User: The target is the Type II toxin-antitoxin system HicB family antitoxin from Chloroflexota.
Target sequence: MIDDILRFSMQRHDSENGTYYVINGLEIPLVTDGETIKKALHNLEEAVAAYCDDNALASSPRLEVSFEVDDSGTLEPLAVKS
Starting antibody Fv, with heavy chain HC and light chain LC each numbered sequentially: VH: QVQLQESGPGLVKPSETLSLTCTVSGYIIKSGDSLNWIRQPFGKGLEWMGYILYSGITTFNPSLKNRVTISRDTSKNQFSLKLSSVTAADTAVYYCARENLKTGEFYWGQGTTVTVSS VL: DIQMTQSPSSLSASVGDRVTITCRASQDINKHLNWYQQKPGKAPKLLIYYANRLQSGVPSRFSGSGSGTDYTFTISSLQPEDIATYFCQQEAGYSITFGGGTKLEIK

Modelled complex:
Amino acid sequence: MIDDILRFSMQRHDSENGTYYVINGLEIPLVTDGETIKKALHNLEEAVAAYCDDNALASSPRLEVSFEVDDSGTLEPLAVKS
Amino acid sequence: QVQLQESGPGLVKPSETLSLTCTVSGYIIKSGDSLNWIRQPFGKGLEWMGYILYSGITTFNPSLKNRVTISRDTSKNQFSLKLSSVTAADTAVYYCARENLKTGEFYWGQGTTVTVSS
Amino acid sequence: DIQMTQSPSSLSASVGDRVTITCRASQDINKHLNWYQQKPGKAPKLLIYYANRLQSGVPSRFSGSGSGTDYTFTISSLQPEDIATYFCQQEAGYSITFGGGTKLEIK
Repeated sequence: MIDDILRFSMQRHDSENGTYYVINGLEIPLVTDGETIKKALHNLEEAVAAYCDDNALASSPRLEVSFEVDDSGTLEPLAVKS
Repeated sequence: QVQLQESGPGLVKPSETLSLTCTVSGYIIKSGDSLNWIRQPFGKGLEWMGYILYSGITTFNPSLKNRVTISRDTSKNQFSLKLSSVTAADTAVYYCARENLKTGEFYWGQGTTVTVSS
Repeated sequence: DIQMTQSPSSLSASVGDRVTITCRASQDINKHLNWYQQKPGKAPKLLIYYANRLQSGVPSRFSGSGSGTDYTFTISSLQPEDIATYFCQQEAGYSITFGGGTKLEIK
């Protein structure tokens, strides 16, 4: 449990109001977003903290975030939290 | 008022690990901060190396991939860079920088020169 | 990744002139672009963030504009102390990238 890694995927979206990024949990039902990759990653840390509090988890899990580099579904490593 | 100061050895031998520390004063590192390392080879442009968020989430420049480690020590209000397996191409001025993610404001250290030489 | 193309690479102007520098991003960066001033031997100094926001303590003669892929930095009336290299930086994409810089000189 403490050694578990939570994995996420990030996708770029283009809208009429500009580009934004969405992060989806692969193991947990968590979704967050941001106008930049860095802001989306910051919002992820807050969302995970809230998830841990809601589920009585005492420690921050390790995280891996992968980026979908195009519409083909190819993922590249983007960010980690050890 | 906020000041960032890089410190560490100015000379590093090839194949060794470059290690730098950024000390932040006049401000306590907190949630919403992005803590960055950027370098500039002499006469060349700036290259972002990576950042660590307050939570410990890290992202690195893909061109540097497995060579970069960034960490923080909240008890000392510091964050650090390690760059492994250095070559002459890693000779540069190294800057630390803090970004406020809510405002986009960016604060740079003064820079420290690291020379990679036999 | 997002490439930044900055022009011109160098510029010579007189005190009092309006100076304009441009950056083009290879992709839409949604105004997540900063402008920096760097004097020889010194750290970069942030002037403009989020395309058009003035950093605290920066003179109002500096301004920025643009959206999407095209961004402009302006000095409304050039002063002698503005001799420096100027560059843009995007922080929207996968990596943070910088423009190649514009060396500004006084005639």
Nothing here is measured in a lab: the structures are computed, and each effect is called from how a structure prediction model rates the interface. The starting antibody is the first template. Would swapping it for the variant with HC Thr58Ser, HC Thr59Phe, HC Phe106Asn and LC His32Glu improve our predicted hit?

Advisor: No, a predicted setback. In CDR-H2, Thr58 pairs with target Val80 through both backbone and side chain, and the Thr59 side chain hydrogen-bonds to the backbone of target Leu78. Ser58 loses the Val80 bonds, while Phe59 gains nonpolar contacts with target Ile37, Leu41, Phe67 and Leu78. In CDR-L1, Glu32 swaps a hydrogen bond to target Glu35 for a salt bridge to target Lys39. CDR-H3 Phe106 has little contact to lose. The lost polar bonds may outweigh the new packing, but the four mutations can't be separated. The template stays.

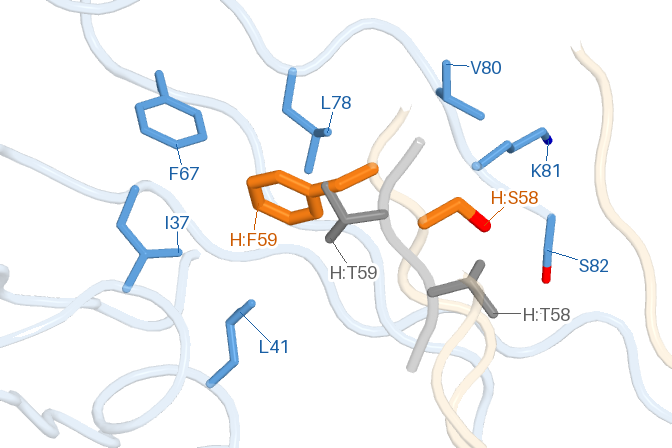
HC Thr59Phe and HC Thr58Ser, with old side chains gray, new ones orange and target residues, including Leu41, Leu78 and Val80, blue. The close-ups each come from a single predicted structure, whose polar contacts are dashed; the text follows the consensus of the predictions, so the two can differ.

User: If HC Ser55Lys, HC Gly56Trp, LC Gly93Ile and LC Tyr94Leu were made on that same template, would you call the result a stronger or weaker binder?

Advisor: Weaker by prediction, and by a large margin. The antibody shifts on the target. In CDR-H2, Trp56 goes from almost no contact to broad contact with target Glu45, Val48, Ser60, Pro61, Leu63 and Pro77, yet Thr58 loses its backbone pairing with Val80 and Thr59 its bond to Leu78. In CDR-L3, Leu94 can't replace the hydrogen bond Tyr94 makes to the backbone of target Pro77, and Ile93 adds little. Bulk at position 56 probably forces the shift, though the design doesn't isolate it. The template is unchanged.

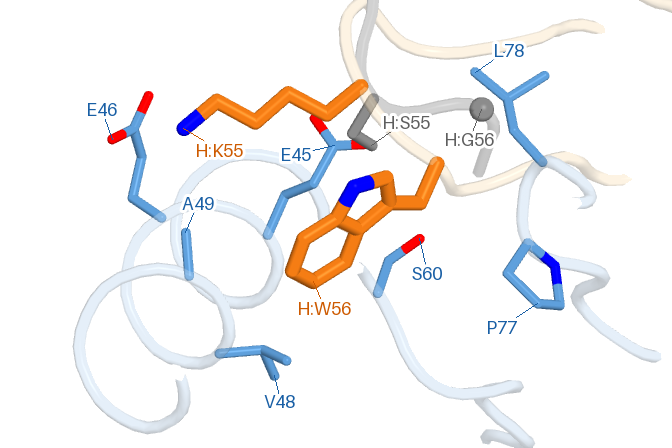
HC Gly56Trp and HC Ser55Lys beside target residues including Glu45, Val48, Pro77 and Leu78.

User: What is the predicted net effect on binding when the template is altered to give HC Asn36Arg plus HC Thr59Arg?

Advisor: A large net loss in predicted binding. Asn36, in CDR-H1, only grazes target Lys38, while Thr59 bonds to the backbone of Leu78. With both arginines the model finds no dependable placement, so there are no new contacts to read. One plausible factor is charge: Arg36 would put a positive group near the positive Lys38. Neither mutation can be blamed alone, and neither is kept.

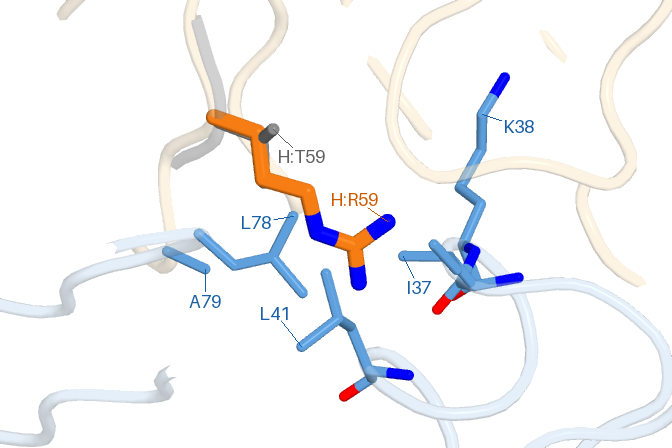
HC Thr59Arg, with the variant laid onto the earlier design's pose, near target Ile37, Lys38, Leu41, Leu78 and Ala79.

User: Does the variant with HC Leu53Asp, HC Ser55Asn, LC Asp28Asn and LC Ile96Phe enhance predicted binding?

Advisor: No, it is predicted to reduce binding greatly, again with no trustworthy pose. In the template, CDR-H2 Leu53 lies against target Lys38, Leu41 and His42, and Ser55 touches Glu45 while its backbone bonds to Lys81. LC Asp28 and Ile96 make only slight contacts. The likeliest weak point is Leu53Asp, since a charged side chain is a poor substitute for leucine against Leu41, but that is inference from a four-part change. The template stands.

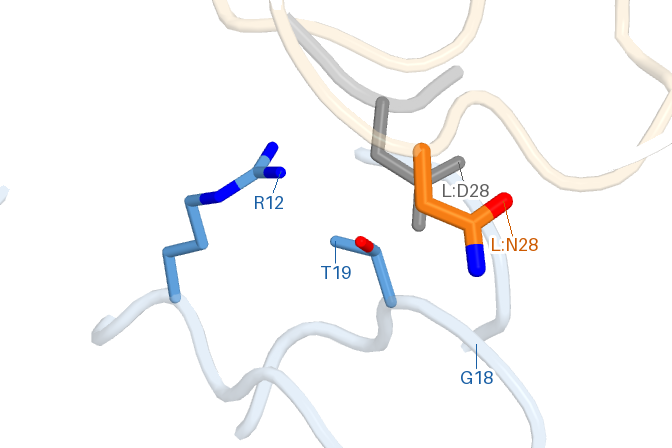
LC Asp28Asn near target Arg12, Gly18 and Thr19.

User: Take HC Lys102Arg alone, in CDR-H3. Is its predicted effect on affinity positive, negative or null?

Advisor: Null, as predicted. Neither Lys102 nor Arg102 holds a steady contact with the target, and the positive charge is kept, so there is little reason for a change. The template keeps its lysine.

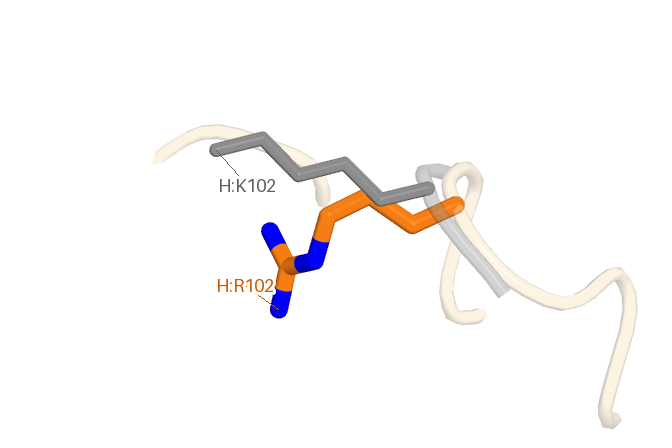
HC Lys102Arg, with no target residue close enough to be drawn.

User: Would the CDR-L3 pair LC Gly93Trp and LC Ile96Asn outcompete the template for the target?

Advisor: Plausibly not; the prediction has them evenly matched. Trp93 gains contact with target Tyr21, Ile37 and Phe67, where Gly93 only brushes the first two, and Asn96 gains a hydrogen bond to Lys38. Against that, the neighboring Tyr94 loses its bond to the backbone of Pro77. The gains and the loss may roughly cancel. The pair is not carried forward.

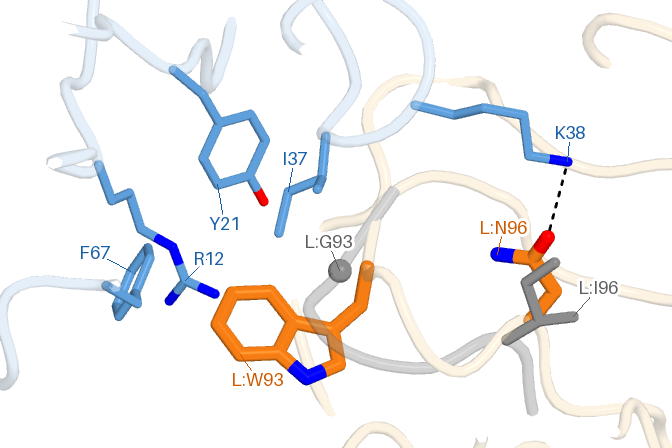
LC Gly93Trp and LC Ile96Asn near target residues including Tyr21, Ile37, Lys38 and Phe67.

User: Would swapping the template for HC Thr59Gln, LC His32Asn, LC Ala92Asn and LC Gly93Met improve our predicted hit?

Advisor: No, a severe setback by prediction, with no reliable pose. The template has LC His32 bonded to target Glu35 and LC Ala92 tied through its backbone to Tyr21 and Ile37. Larger side chains at 92 and 93 might disturb that close backbone pairing, but without a dependable structure this stays a guess. The template is retained.

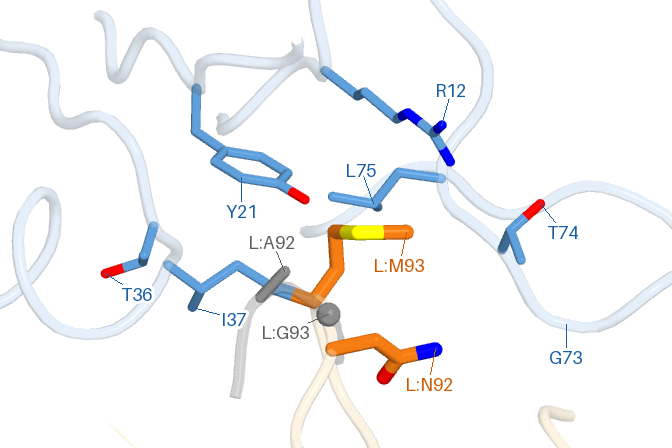
LC Gly93Met and LC Ala92Asn near target residues including Tyr21, Thr36 and Ile37.

User: If HC Ser55Phe and HC Thr59Ile were made in CDR-H2, would the result be a stronger or weaker binder?

Advisor: Neither; it is predicted to be comparable to before. The pose moves. Phe55 now lies against target Glu45, Ala49, Ser60, Pro61 and Leu63 and pairs with Leu63 through its backbone. Ile59 gives up the bond to Leu78 and touches Phe67 instead, and Thr58 loses its backbone pairing with Val80. New nonpolar contact appears to be paid for with lost hydrogen bonds. The starting antibody is still the template.

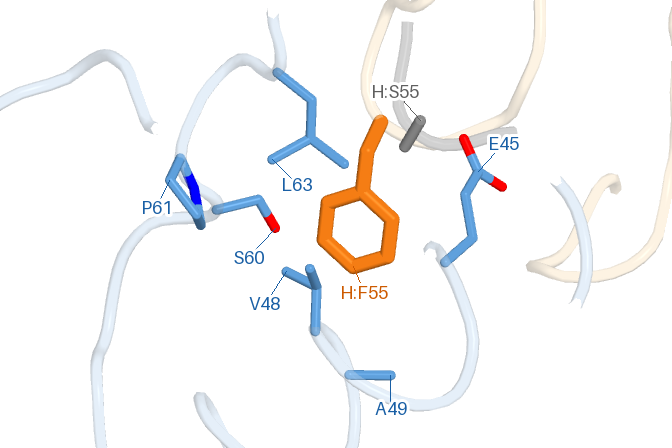
HC Ser55Phe, with the old binder laid onto the new pose, near target residues including Glu45, Pro61 and Leu63.

User: What is the net effect on predicted binding of HC Gly32Ser, HC Ile57Phe, LC Tyr94Glu and LC Ile96Phe?

Advisor: A large net loss, the model predicts. CDR-H2 Phe57 keeps Ile57's contacts with target Leu41, Glu45, Leu63 and Lys81 and adds Leu44, Val65, Ala79 and Val80. Yet the backbone bond from Ser55 to Lys81 and the Thr59 bond to Leu78 both vanish. LC Glu94 drops Tyr94's contact with Phe67 and its bond to Pro77. More contact at 57 evidently doesn't rescue the set, and no single culprit can be named. Nothing is carried over.

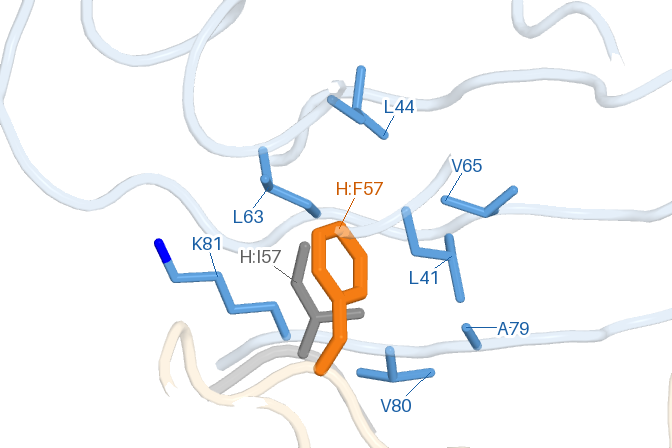
HC Ile57Phe near target residues including Leu41, Leu63, Val65 and Val80.

User: Does HC Thr59Val, made alone, enhance binding of the antibody to the target?

Advisor: Yes, it is predicted to enhance binding. Val59 gives up Thr59's side-chain bond to the backbone of Leu78 and rests on target Ala79, a nonpolar match that may suit it better. Elsewhere, HC Leu53 gains contact with Glu45 and LC Asp28 bonds to Thr19, while contacts from HC Ser55, HC Ile57 and LC Tyr94 are lost, so the contacts explain the gain only partly. The design with Val59 becomes the template.

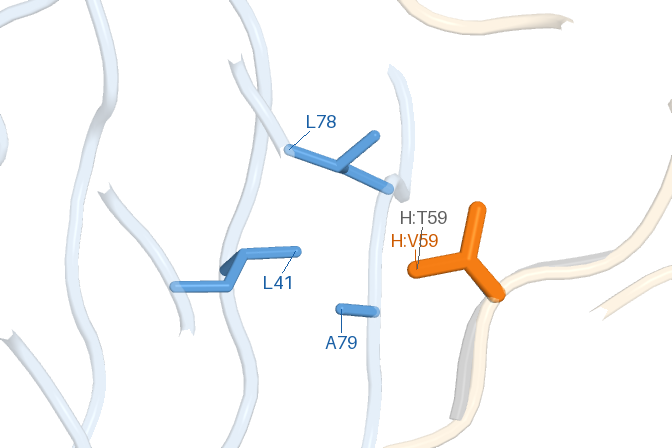
HC Thr59Val near target Leu41, Leu78 and Ala79.

User: On that new template, is the predicted effect of HC Val59Met with LC His32Lys positive, negative or null?

Advisor: Negative, and strongly so by prediction. Met59 leaves Ala79 for Phe67, and the antibody shifts. HC Ile57 loses Glu45 and Lys81, and HC Ser34 loses Lys38. LC Lys32 still touches target Glu35 and Thr36 but lacks His32's hydrogen bond to Glu35. Methionine's greater length may contribute to the shift, though the two mutations can't be told apart. Val59 and His32 remain.

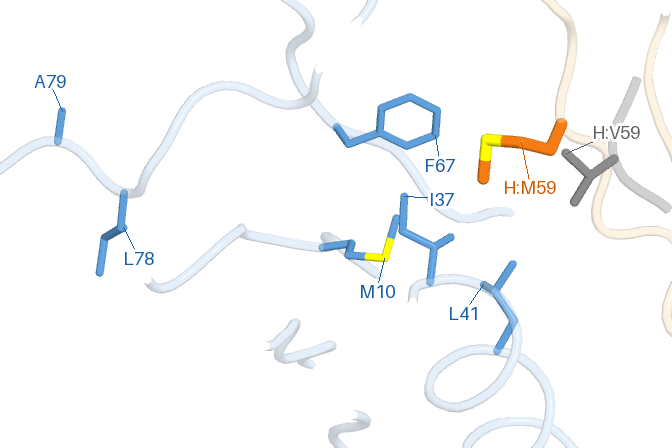
HC Val59Met near target residues including Ile37, Phe67, Leu78 and Ala79.

User: Would HC Lys102Arg with LC Asp28Ser outcompete the template?

Advisor: Plausibly not; they look evenly matched in the prediction. Position 102 again has no steady target contact. In CDR-L1, Asp28 hydrogen-bonds to target Thr19, and Ser28 leaves only a light touch there and at Arg12. That bond therefore seems to matter little to the overall call. The template is kept.

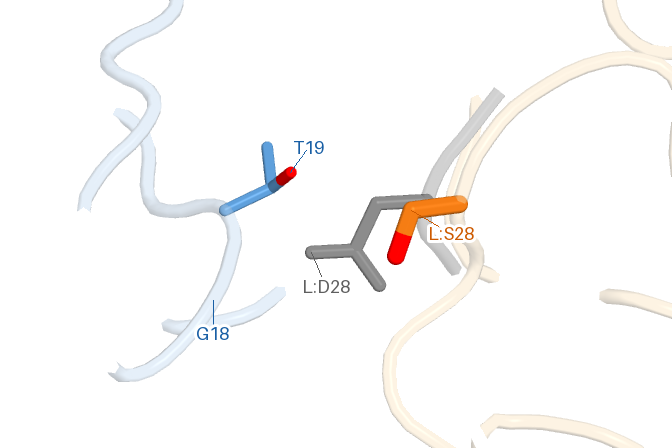
LC Asp28Ser near target Gly18 and Thr19.

User: Would swapping the template for HC Ser34Ala, HC Ser55Gly, HC Leu101Asp and HC Phe106Asp improve our predicted hit?

Advisor: Yes, a predicted improvement. In CDR-H3, Leu101 touches target Lys38 and His42; Asp101 keeps His42 and forms a salt bridge with Lys39, a sensible pairing of opposite charges. In CDR-H2, Gly55 loses Ser55's side-chain contacts but keeps its backbone bond to Glu45, and the backbones of Gly56 and Ile57 now bond there too. Ala34 touches its neighbors only lightly, and position 106 has no steady contact either way. The credit belongs to the set, and all four join Val59 in the template.

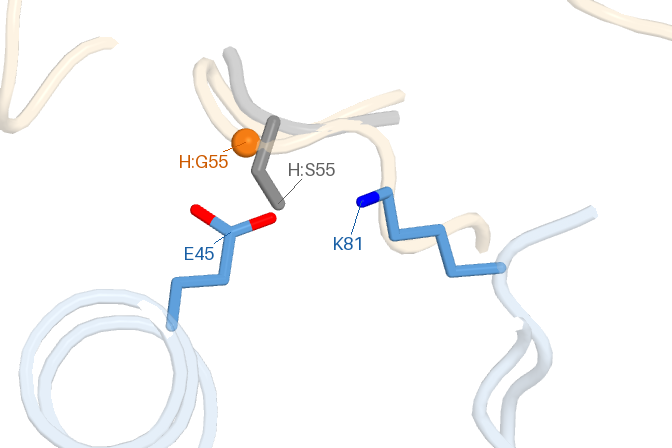
HC Ser55Gly near target Glu45 and Lys81.

User: If HC Ile57Tyr, HC Thr58Val, HC Asp101Leu and LC Gly93Ile were made on it, stronger or weaker?

Advisor: Much weaker, according to the prediction. Tyr57 touches more of the target, adding Leu44 and Lys81, but loses the backbone bond to Glu45. Val58 keeps the backbone pairing with Val80 but has no side chain able to hydrogen-bond as Thr58 does. Leu101 gives up the salt bridge to Lys39 for contact with Lys38. Lost polar bonds are a reasonable common thread, with no way to rank them. The template holds.

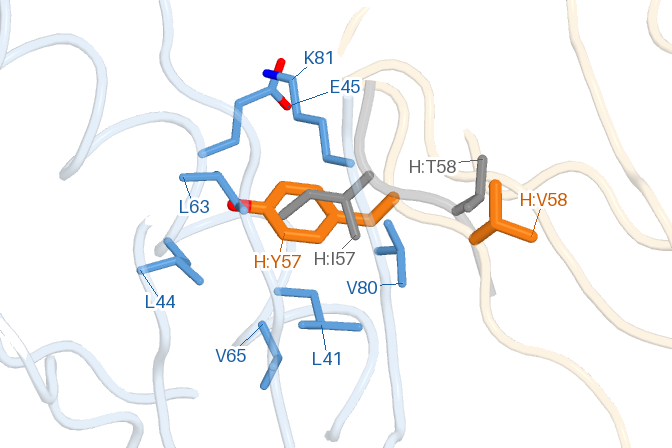
HC Ile57Tyr and HC Thr58Val near target residues including Leu44, Glu45, Val80 and Lys81.

User: What is the net effect on predicted binding of HC Asp101Thr alone?

Advisor: No net effect is predicted. Thr101 loses the salt bridge to Lys39 and the contact with His42, and the backbone bond from Gly32 to His42 goes too. In return, Thr101 and Ala34 touch Lys38, and Lys102 reaches His42. These swaps may balance, which suggests the salt bridge is helpful but not essential. Asp101 stays in the template.

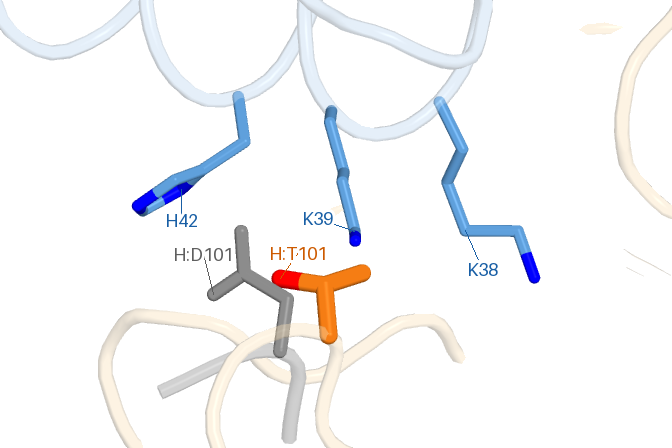
HC Asp101Thr near target Lys38, Lys39 and His42.

User: Does the variant with HC Gly32Arg and LC Tyr94His enhance binding?

Advisor: Yes, enhanced binding is predicted. In CDR-H1, Gly32 offers only a backbone bond to target His42. Arg32 keeps it, lies against His42, hydrogen-bonds to Asn43 and forms a salt bridge with Glu46, opposite charges meeting. HC Lys102 loses its own salt bridge to Glu46. LC His94 keeps Tyr94's contact with Leu78. Arg32 has the clearer new contacts, but the two mutations were not separated. Both enter the template.

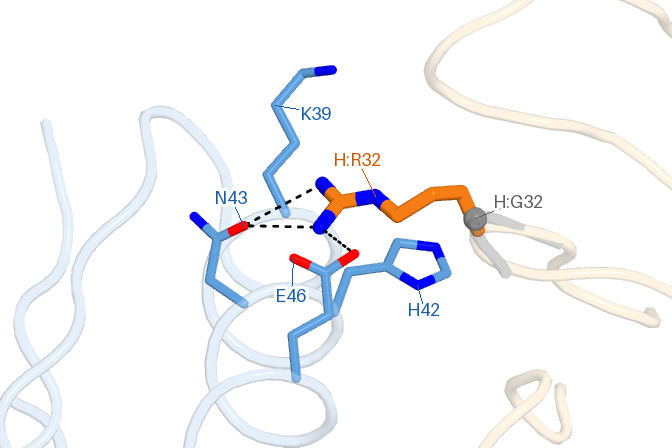
HC Gly32Arg near target Lys39, His42, Asn43 and Glu46.

User: Which design is best overall, and how does it compare with the start?

Advisor: This last one, predicted to be far better than the starting antibody. It carries HC Gly32Arg, Ser34Ala, Ser55Gly, Thr59Val, Leu101Asp and Phe106Asp, plus LC Tyr94His.
Final sequence: VH: QVQLQESGPGLVKPSETLSLTCTVSGYIIKSRDALNWIRQPFGKGLEWMGYILYGGITVFNPSLKNRVTISRDTSKNQFSLKLSSVTAADTAVYYCARENDKTGEDYWGQGTTVTVSS VL: DIQMTQSPSSLSASVGDRVTITCRASQDINKHLNWYQQKPGKAPKLLIYYANRLQSGVPSRFSGSGSGTDYTFTISSLQPEDIATYFCQQEAGHSITFGGGTKLEIK

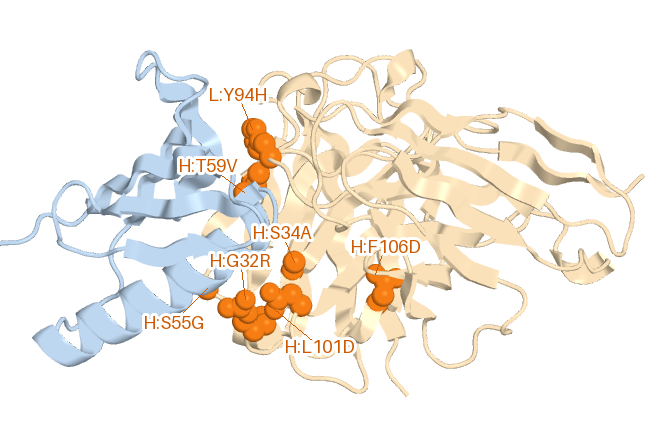
The whole final complex, target pale blue and antibody pale orange, with the side chains that differ from the start as orange spheres.

User: So what does this target want from a binder?

Advisor: The predictions favor matching charge along its helix and keeping a compact, well-bonded CDR-H2. Acidic residues suit the lysines: HC Glu99 and LC Glu91 pair with Lys38, and HC Asp101 with Lys39, though threonine does about as well at 101. A basic residue at HC 32 suits Glu46, with the doubt that Arg32 arrived alongside LC His94.

In CDR-H2, the predictions favor leucine at 53 and isoleucine at 57, against Leu41 and its surroundings; Asp53, Phe57 and Tyr57 appear only in losing sets. Thr58 is worth keeping for its bonds to Val80, since serine and valine there also come in losing sets. At 59, valine is the one change shown to help by itself; phenylalanine, methionine, arginine and glutamine all sit in losing sets, and isoleucine in a neutral one. Glycine at 55 and 56 leaves room for backbone bonds to Glu45.

On the light chain, His32 is best left alone, as every set replacing it fares worse. Ala92 pairs through its backbone with Ile37, and an aromatic ring at 94, tyrosine or histidine, is favored over leucine or glutamate. Above all, avoid trading hydrogen bonds for sheer bulk: larger side chains often gain contacts here without a better predicted result.